The starting design is a nanobody directed at EthD, an ethyl tert-butyl ether degradation protein from Sphingobium. The structures and binding changes described here all come from computation, with none measured at the bench.

Target sequence: MKEYVYVVHTRPLPGREDDFNKWYSDEHLADVVALPGFVAAQRYRIADPADPKSPERIYLSTYTMRTDDPQAALDHMHKLVASGEMHVTDAVEVSDAVAHLYEVITPVVTAD

Starting nanobody: QVQLQESGGGLVQAGGSLRLSCTVSGRTPNPFYKGWFRQAAGKGREFVAAMLVLYDSTYHTDSVKGRFTISKDSAKNTMYLQMNSLKPEDTAVYYCAHALRNGNALDPDLYDNWGQGTQVTVSS

Structure prediction before any mutation:
């Protein structure tokens, strides 16, 4: 099996940041990682010292994947969203979302 | 006010093709789903296809998979349904619709905005 990272940039709708973060952190990462082909997930926020409460602030999620067919794993997740089986908050700005799939091309490199 | 308008319906022989268009007028937030439904005489509205806007992905019901294709032209704010290899059982009024909230995209009750519909008639 090959390894990938699925990288997703999103932001909340104005005034909905608490709902967005609660859903993402408390619910969504675990829901995705439970699916075949996904093995780990983590969330990040832009570390910019400008106003961190700005509604245009971008959040990042990464999903480690181990699978022979990463597009099939993603298609399965999207089908669960579309059927209503996987909950997605209405606090997310859908027009801004950006997602990319990356193949792992090195082992992890650590500092001594 | 948001208005959806279908066009491109008509009469076509079995095996033929049609392309339906759905245009949007007025200001609207991006919907979670942009969908096509159809209603044959004496039946309820049946899901045909949808675009899941968040992931830019598309879904088609099994009976049209491989024959119908949903697509978009963002510059014209227009969604299309390309219908190939048409069969008499495809005869229906076709509707476009937008769902502003997440939920089951196959359920017509999720959809908030509907067009008036366009007739597609496929003769044998």

Numbering runs sequentially along each chain, without an antibody numbering scheme. The nanobody sits across a target helix, which includes Met77 through Ser83, and the loop that follows it.

In CDR1, Phe32 rests on the target's Asp90, Val92 and Val94, while Tyr33 hydrogen-bonds to the backbone of target Val81. In CDR2, Val53 and Leu54 meet target Val94, and Leu52, Tyr55 and Tyr59 lie along the helix. In CDR3, Asn104 and Ala105 cover the helix's end, and Asn102 bonds to the backbone of target Val88.

Each variant makes one replacement in the incumbent, the best design so far, and is compared with it.

## Variant 1: Leu52Arg

Problem: What does Leu52Arg do to the binder's affinity for the target?

Solution: It sharply lowers the predicted affinity. Leu52 in CDR2 rests against His78 on the target helix. With arginine, no reliable binding arrangement emerges, so there are no new contacts to read. A long, charged side chain probably fits poorly in a space suited to compact leucine.

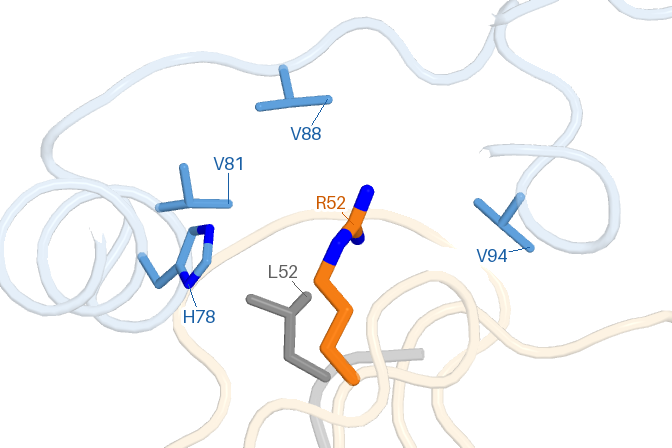
Leu52Arg laid onto the earlier design's pose, with the old side chain gray, the new one orange, and target His78, Val81, Val88 and Val94 blue. In every panel, a dashed line is a polar contact in that particular model; a bond that most other predictions lack is treated as absent in the text.

## Variant 2: Leu54Trp

Problem: Suppose Leu54Trp were introduced. What would happen to binding?

Solution: It is predicted to weaken greatly. Leu54, also in CDR2, makes a hydrophobic contact with target Val94, and the tryptophan variant cannot be placed with confidence. Tryptophan is hydrophobic too, but its broad, rigid rings may not fit here.

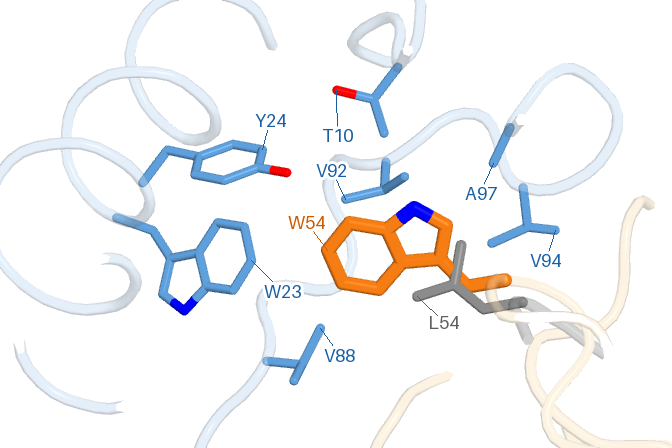
Leu54Trp with target Trp23, Tyr24, Val92 and Val94.

## Variant 3: Leu54Val

Problem: What's the likely effect of Leu54Val?

Solution: A large predicted loss in binding. Again the contact with target Val94 gives way to an uncertain complex. Valine is shorter and branches closer to the backbone, so it may fall short. With both larger and smaller side chains faring badly, shape seems to matter.

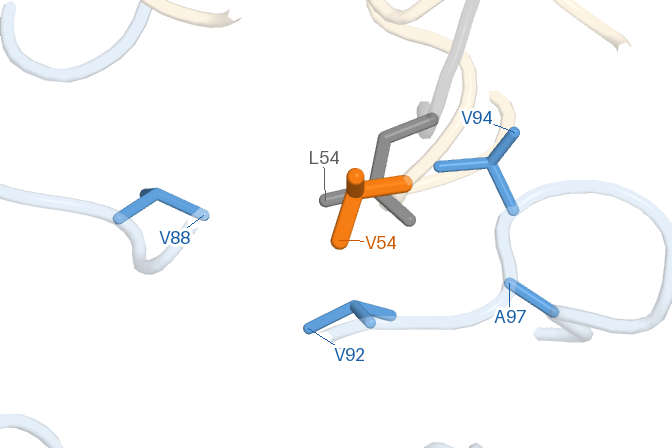
Leu54Val with target Val88, Val92, Val94 and Ala97.

## Variant 4: Asn104Leu

Problem: Evaluate the effect of Asn104Leu on affinity.

Solution: Predicted affinity increases substantially, and this variant becomes the incumbent. Both side chains at this CDR3 position lie against target Ser83, but leucine may be easier to bury than a polar amide that gives up water without gaining a hydrogen bond.

The visible gains are over in CDR1, where the binder's Asn30 now touches target Leu13 and hydrogen-bonds to the backbone of Val92 and Val94. The whole nanobody may be settling differently.

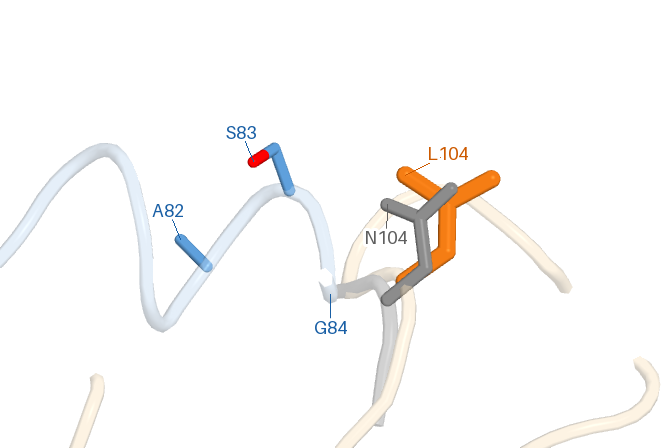
Asn104Leu with target Ala82, Ser83 and Gly84.

## Variant 5: Ser57Thr

Problem: Weaker or stronger: the binder with Ser57Thr?

Solution: Stronger, according to the prediction, so Thr57 joins Leu104 in the incumbent. Serine and threonine at this CDR2 position both just graze target His78, so the contacts do not explain the gain. Threonine keeps the hydroxyl and adds a methyl branch, which might steady the local backbone.

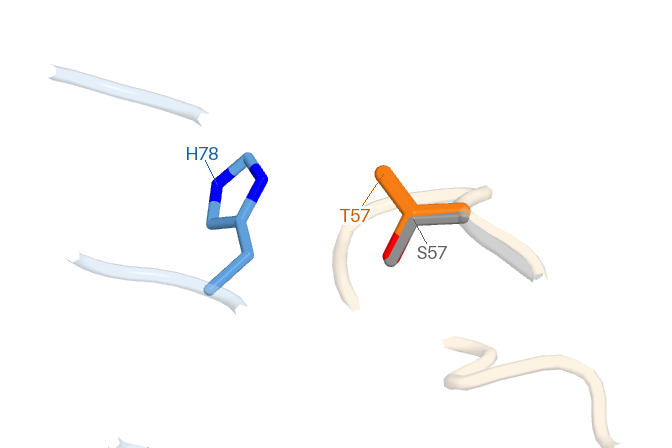
Ser57Thr with target His78.

## Variant 6: Leu52Tyr

Problem: Does the binder attach better after Leu52Tyr?

Solution: No, it is expected to attach far less well. In the incumbent, Leu52 now nestles against target Val81. Tyrosine leaves the binding position unresolved, perhaps because a wide ring with a polar tip crowds this nonpolar contact.

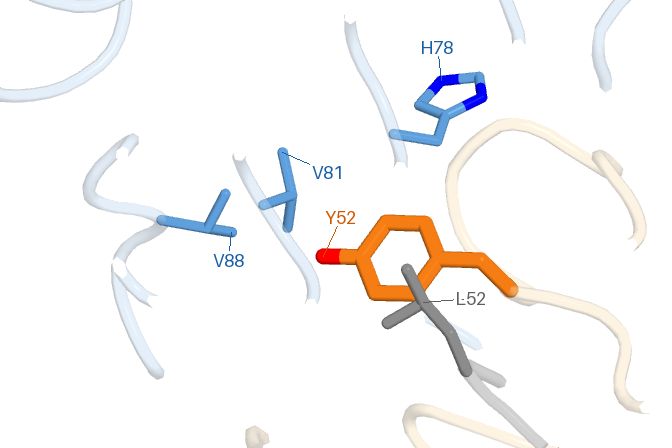
Leu52Tyr with target His78, Val81 and Val88.

## Variant 7: Thr57Asn

Problem: What does Thr57Asn do to affinity?

Solution: It lowers the computed affinity steeply. Thr57 only brushes target His78, yet asparagine yields no dependable complex. So light a contact hardly accounts for the loss. Asparagine's different backbone preferences may disturb CDR2.

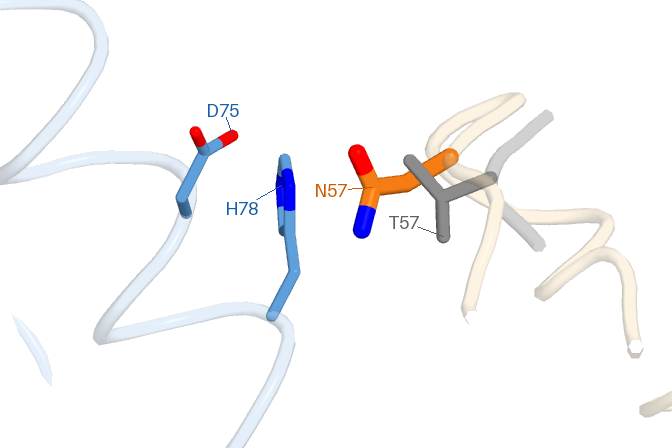
Thr57Asn with target Asp75 and His78.

## Variant 8: Ala105Asp

Problem: Suppose the binder carried Ala105Asp. What would happen to binding?

Solution: The prediction is a severe weakening. Ala105 in CDR3 sits against target Ala82, and their backbones share a hydrogen bond. With aspartate, the fit becomes uncertain. A negative charge is probably unwelcome beside a methyl group and the exposed carbonyls at a helix's C-terminal end.

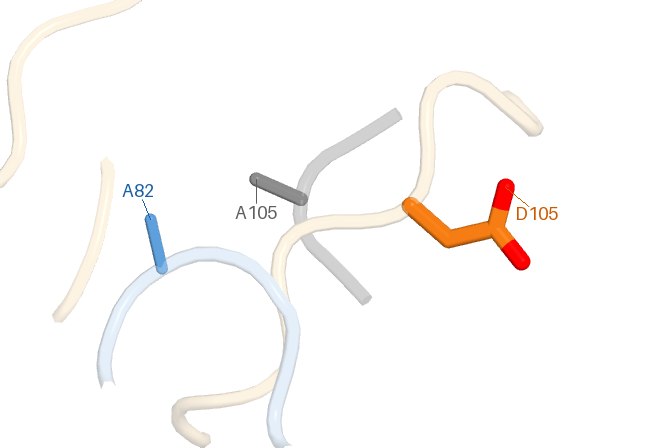
Ala105Asp with target Ala82.

## Variant 9: Leu52Phe

Problem: What's the likely effect of Leu52Phe?

Solution: Likely a major loss in predicted binding. Leucine's contact with target Val81 is again exchanged for an unreliable placement. Phenylalanine has neither arginine's charge nor tyrosine's hydroxyl, so excess size is the simplest explanation covering all three.

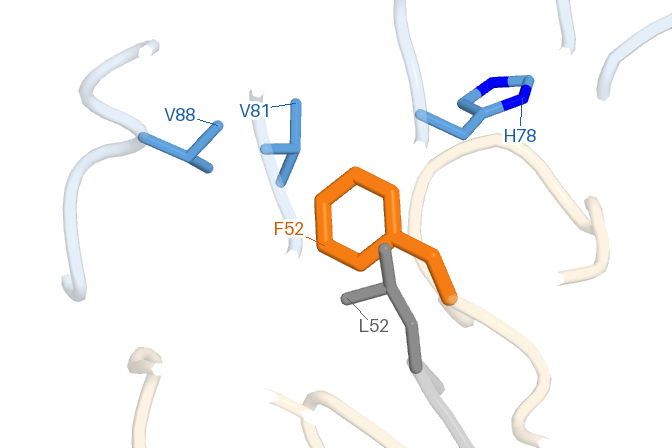
Leu52Phe with target His78, Val81 and Val88.

## Variant 10: Leu54Phe

Problem: Evaluate the effect of Leu54Phe on affinity.

Solution: Modelled affinity decreases heavily. Leu54 now lies against both Val92 and Val94 of the target, whereas the phenylalanine variant finds no convincing seat. A flat ring apparently cannot stand in for leucine's forked tip against these valines.

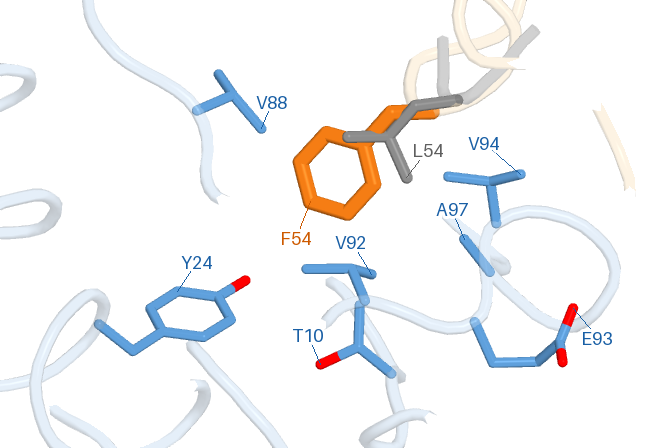
Leu54Phe with target Tyr24, Val88, Val92 and Val94.

## Variant 11: Leu54Lys

Problem: Weaker or stronger: the binder with Leu54Lys?

Solution: Much weaker in the prediction, with no trustworthy complex. Lysine brings a charge to the nonpolar surface of target Val92 and Val94. That may add a penalty, but the uncharged replacements also lose badly, so leucine's particular shape is probably the common requirement.

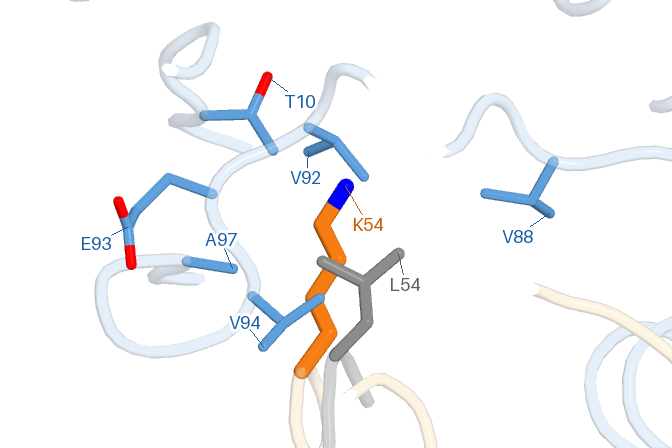
Leu54Lys laid onto the earlier design's pose, with target Val92, Glu93 and Val94.

## Variant 12: Pro31Thr

Problem: Does the binder attach better after Pro31Thr?

Solution: No, it is predicted to attach about as before, and the incumbent keeps proline. Either residue at this CDR1 position only skims target Val94. The binder's neighboring Phe32 picks up a contact with target Asp90, without evident benefit. Proline's rigidity seems dispensable here.

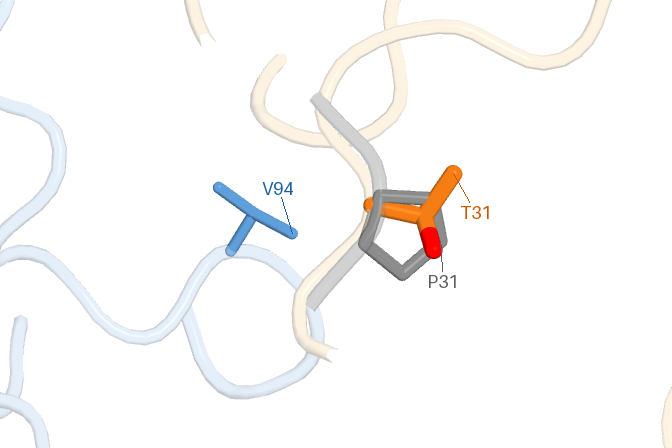
Pro31Thr with target Val94.

## Variant 13: Tyr59Gln

Problem: What does Tyr59Gln do to affinity?

Solution: It markedly lowers the expected affinity. In the incumbent, Tyr59 of CDR2 hydrogen-bonds to the backbone of target His78 and leans on Ala82. Glutamine loses the bond and makes only glancing contact with Ala82. Although it can form hydrogen bonds, it seems to lack the reach and flat surface needed here.

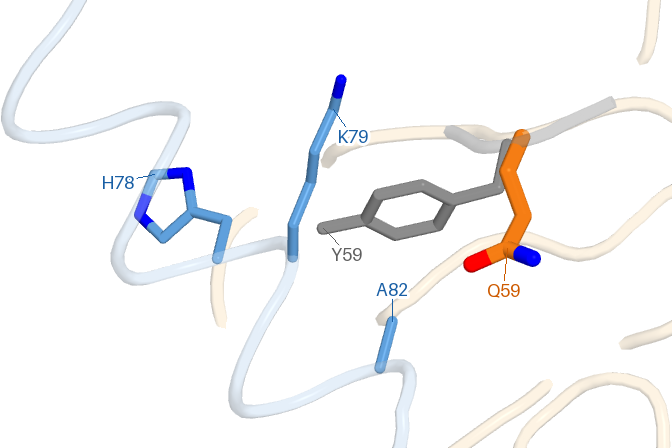
Tyr59Gln with target His78, Lys79 and Ala82.

## Variant 14: Leu104Met

Problem: Suppose Leu104Met were introduced. What would happen to binding?

Solution: Little change is predicted, so leucine stays. Methionine trades leucine's firmer contact with target Ser83 for light touches on Ala82, Ser83 and Gly84. This suggests that nonpolar character matters more here than a precise fit.

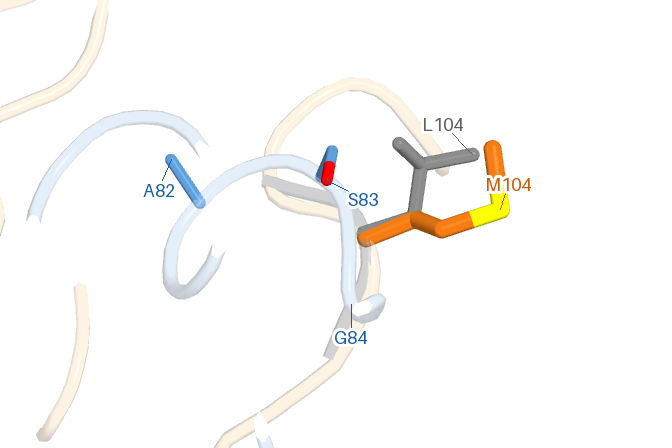
Leu104Met with target Ala82, Ser83 and Gly84.

## Variant 15: Tyr59Thr

Problem: What's the likely effect of Tyr59Thr?

Solution: A steep loss in computed binding, with the complex left in doubt. Threonine retains a hydroxyl, but on a much shorter side chain. It probably can neither reach the backbone of target His78 nor cover Ala82 as tyrosine does.

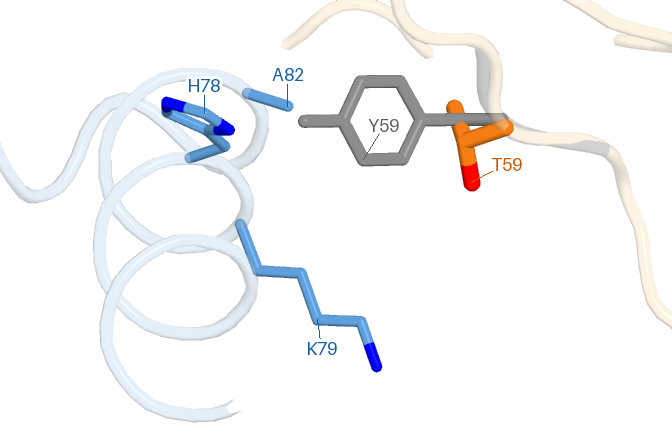
Tyr59Thr laid onto the earlier design's pose, with target His78, Lys79 and Ala82.

## Variant 16: Phe32Leu

Problem: Evaluate the effect of Phe32Leu on affinity.

Solution: Predicted affinity decreases sharply. The incumbent's Phe32 spans target Val88, Val92 and Val94, while leucine keeps only Val88. The binder's Tyr55 also loses its contact with target Val81 and gains a hydrogen bond to His28, which does not make up the difference. This valine patch appears to need the ring's breadth.

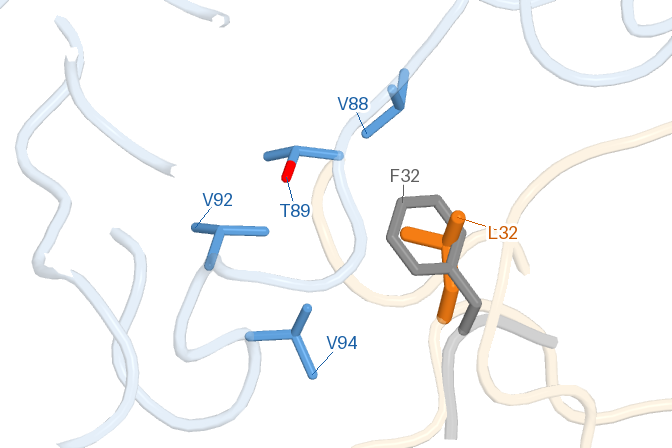
Phe32Leu with target Val88, Thr89, Val92 and Val94.

## Variant 17: Thr57Pro

Problem: Weaker or stronger: the binder with Thr57Pro?

Solution: Far weaker, by prediction, and without a well-defined placement. Threonine's faint contact with target His78 explains little. Proline removes a backbone NH and restricts the chain, so, as with asparagine, the trouble may lie in CDR2's own shape.

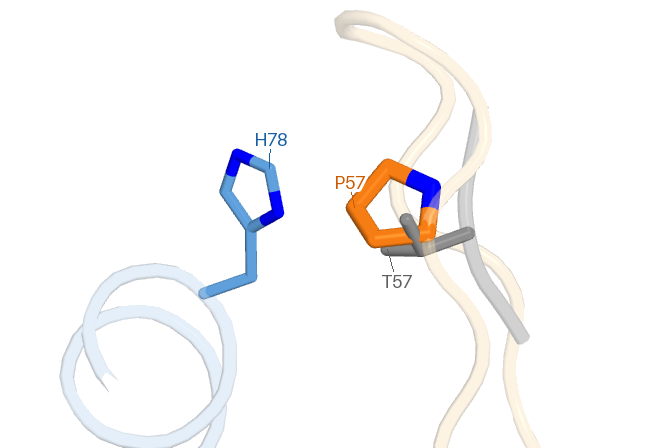
Thr57Pro with target His78.

## Variant 18: Leu104Phe

Problem: Does the binder attach better after Leu104Phe?

Solution: No, modelled binding is about the same, and leucine is retained. Phenylalanine rests on target Ser83 just as leucine does, and the binder's Phe32 adds a contact with target Asp90. Position 104 seems open enough to accept quite different hydrophobic shapes.

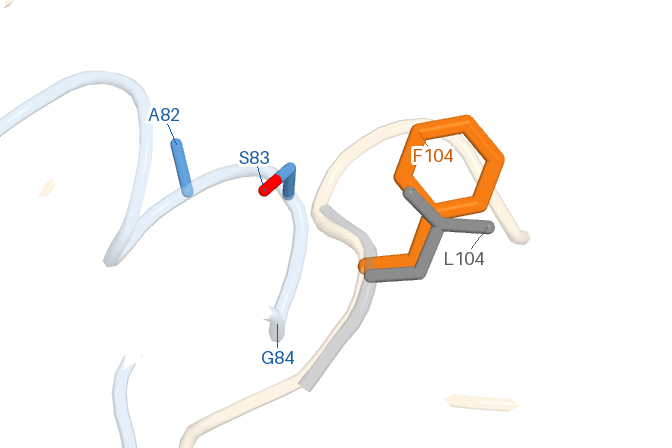
Leu104Phe with target Ala82, Ser83 and Gly84.

## Variant 19: Ala105Ile

Problem: What does Ala105Ile do to affinity?

Solution: It raises the predicted affinity, and this variant becomes the incumbent. Isoleucine preserves both the backbone hydrogen bond and the packing with target Ala82. The binder's Asn102 also regains the bond to the backbone of target Val88 seen in the starting design. Added nonpolar surface may seat CDR3 more firmly, consistent with aspartate's poor showing here.

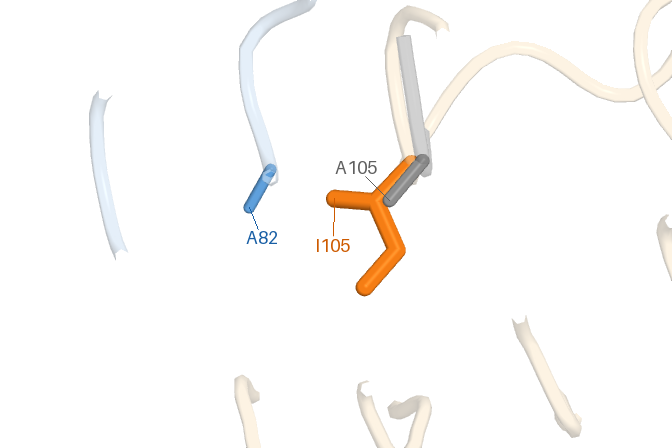
Ala105Ile with target Ala82.

## What this target wants

The best design overall carries Ser57Thr + Asn104Leu + Ala105Ile. Its interface is modelled with confidence, and it is predicted to bind far better than the start.

Final nanobody: QVQLQESGGGLVQAGGSLRLSCTVSGRTPNPFYKGWFRQAAGKGREFVAAMLVLYDTTYHTDSVKGRFTISKDSAKNTMYLQMNSLKPEDTAVYYCAHALRNGLILDPDLYDNWGQGTQVTVSS

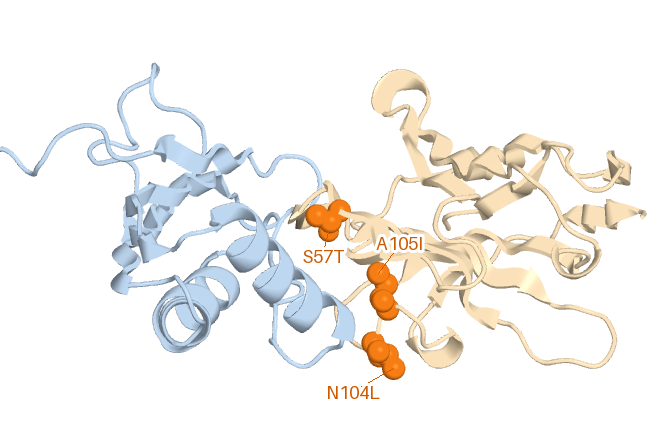
The whole final complex, with the target pale blue, the binder pale orange and the side chains that differ from the start as orange spheres.

The predictions favor a closely fitted hydrophobic center over the target's Val81, Val88, Val92 and Val94. The binder supplies it with a broad ring at Phe32 and leucines at 52 and 54. Val53 and Tyr55 add further packing, though neither is varied here.

Around that center, the binder hydrogen-bonds to the target's backbone: Asn30 to Val92 and Val94, Tyr33 to Val81, Tyr59 to His78, Asn102 to Met86 and Val88, and Ile105 to Ala82. At 59, the predictions favor tyrosine's combination of ring and far-reaching hydroxyl. At 57, which rests on target His78 in the final design, they favor threonine.

The end of the target helix allows more freedom and appears to prefer nonpolar partners. Leucine, methionine and phenylalanine do about equally well at binder position 104, and isoleucine is the favored choice at 105. Position 31 accepts proline or threonine.

The predictions argue against larger side chains at 52, resizing or charging Leu54, shrinking Phe32 or Tyr59, asparagine or proline at 57, and a negative charge at 105.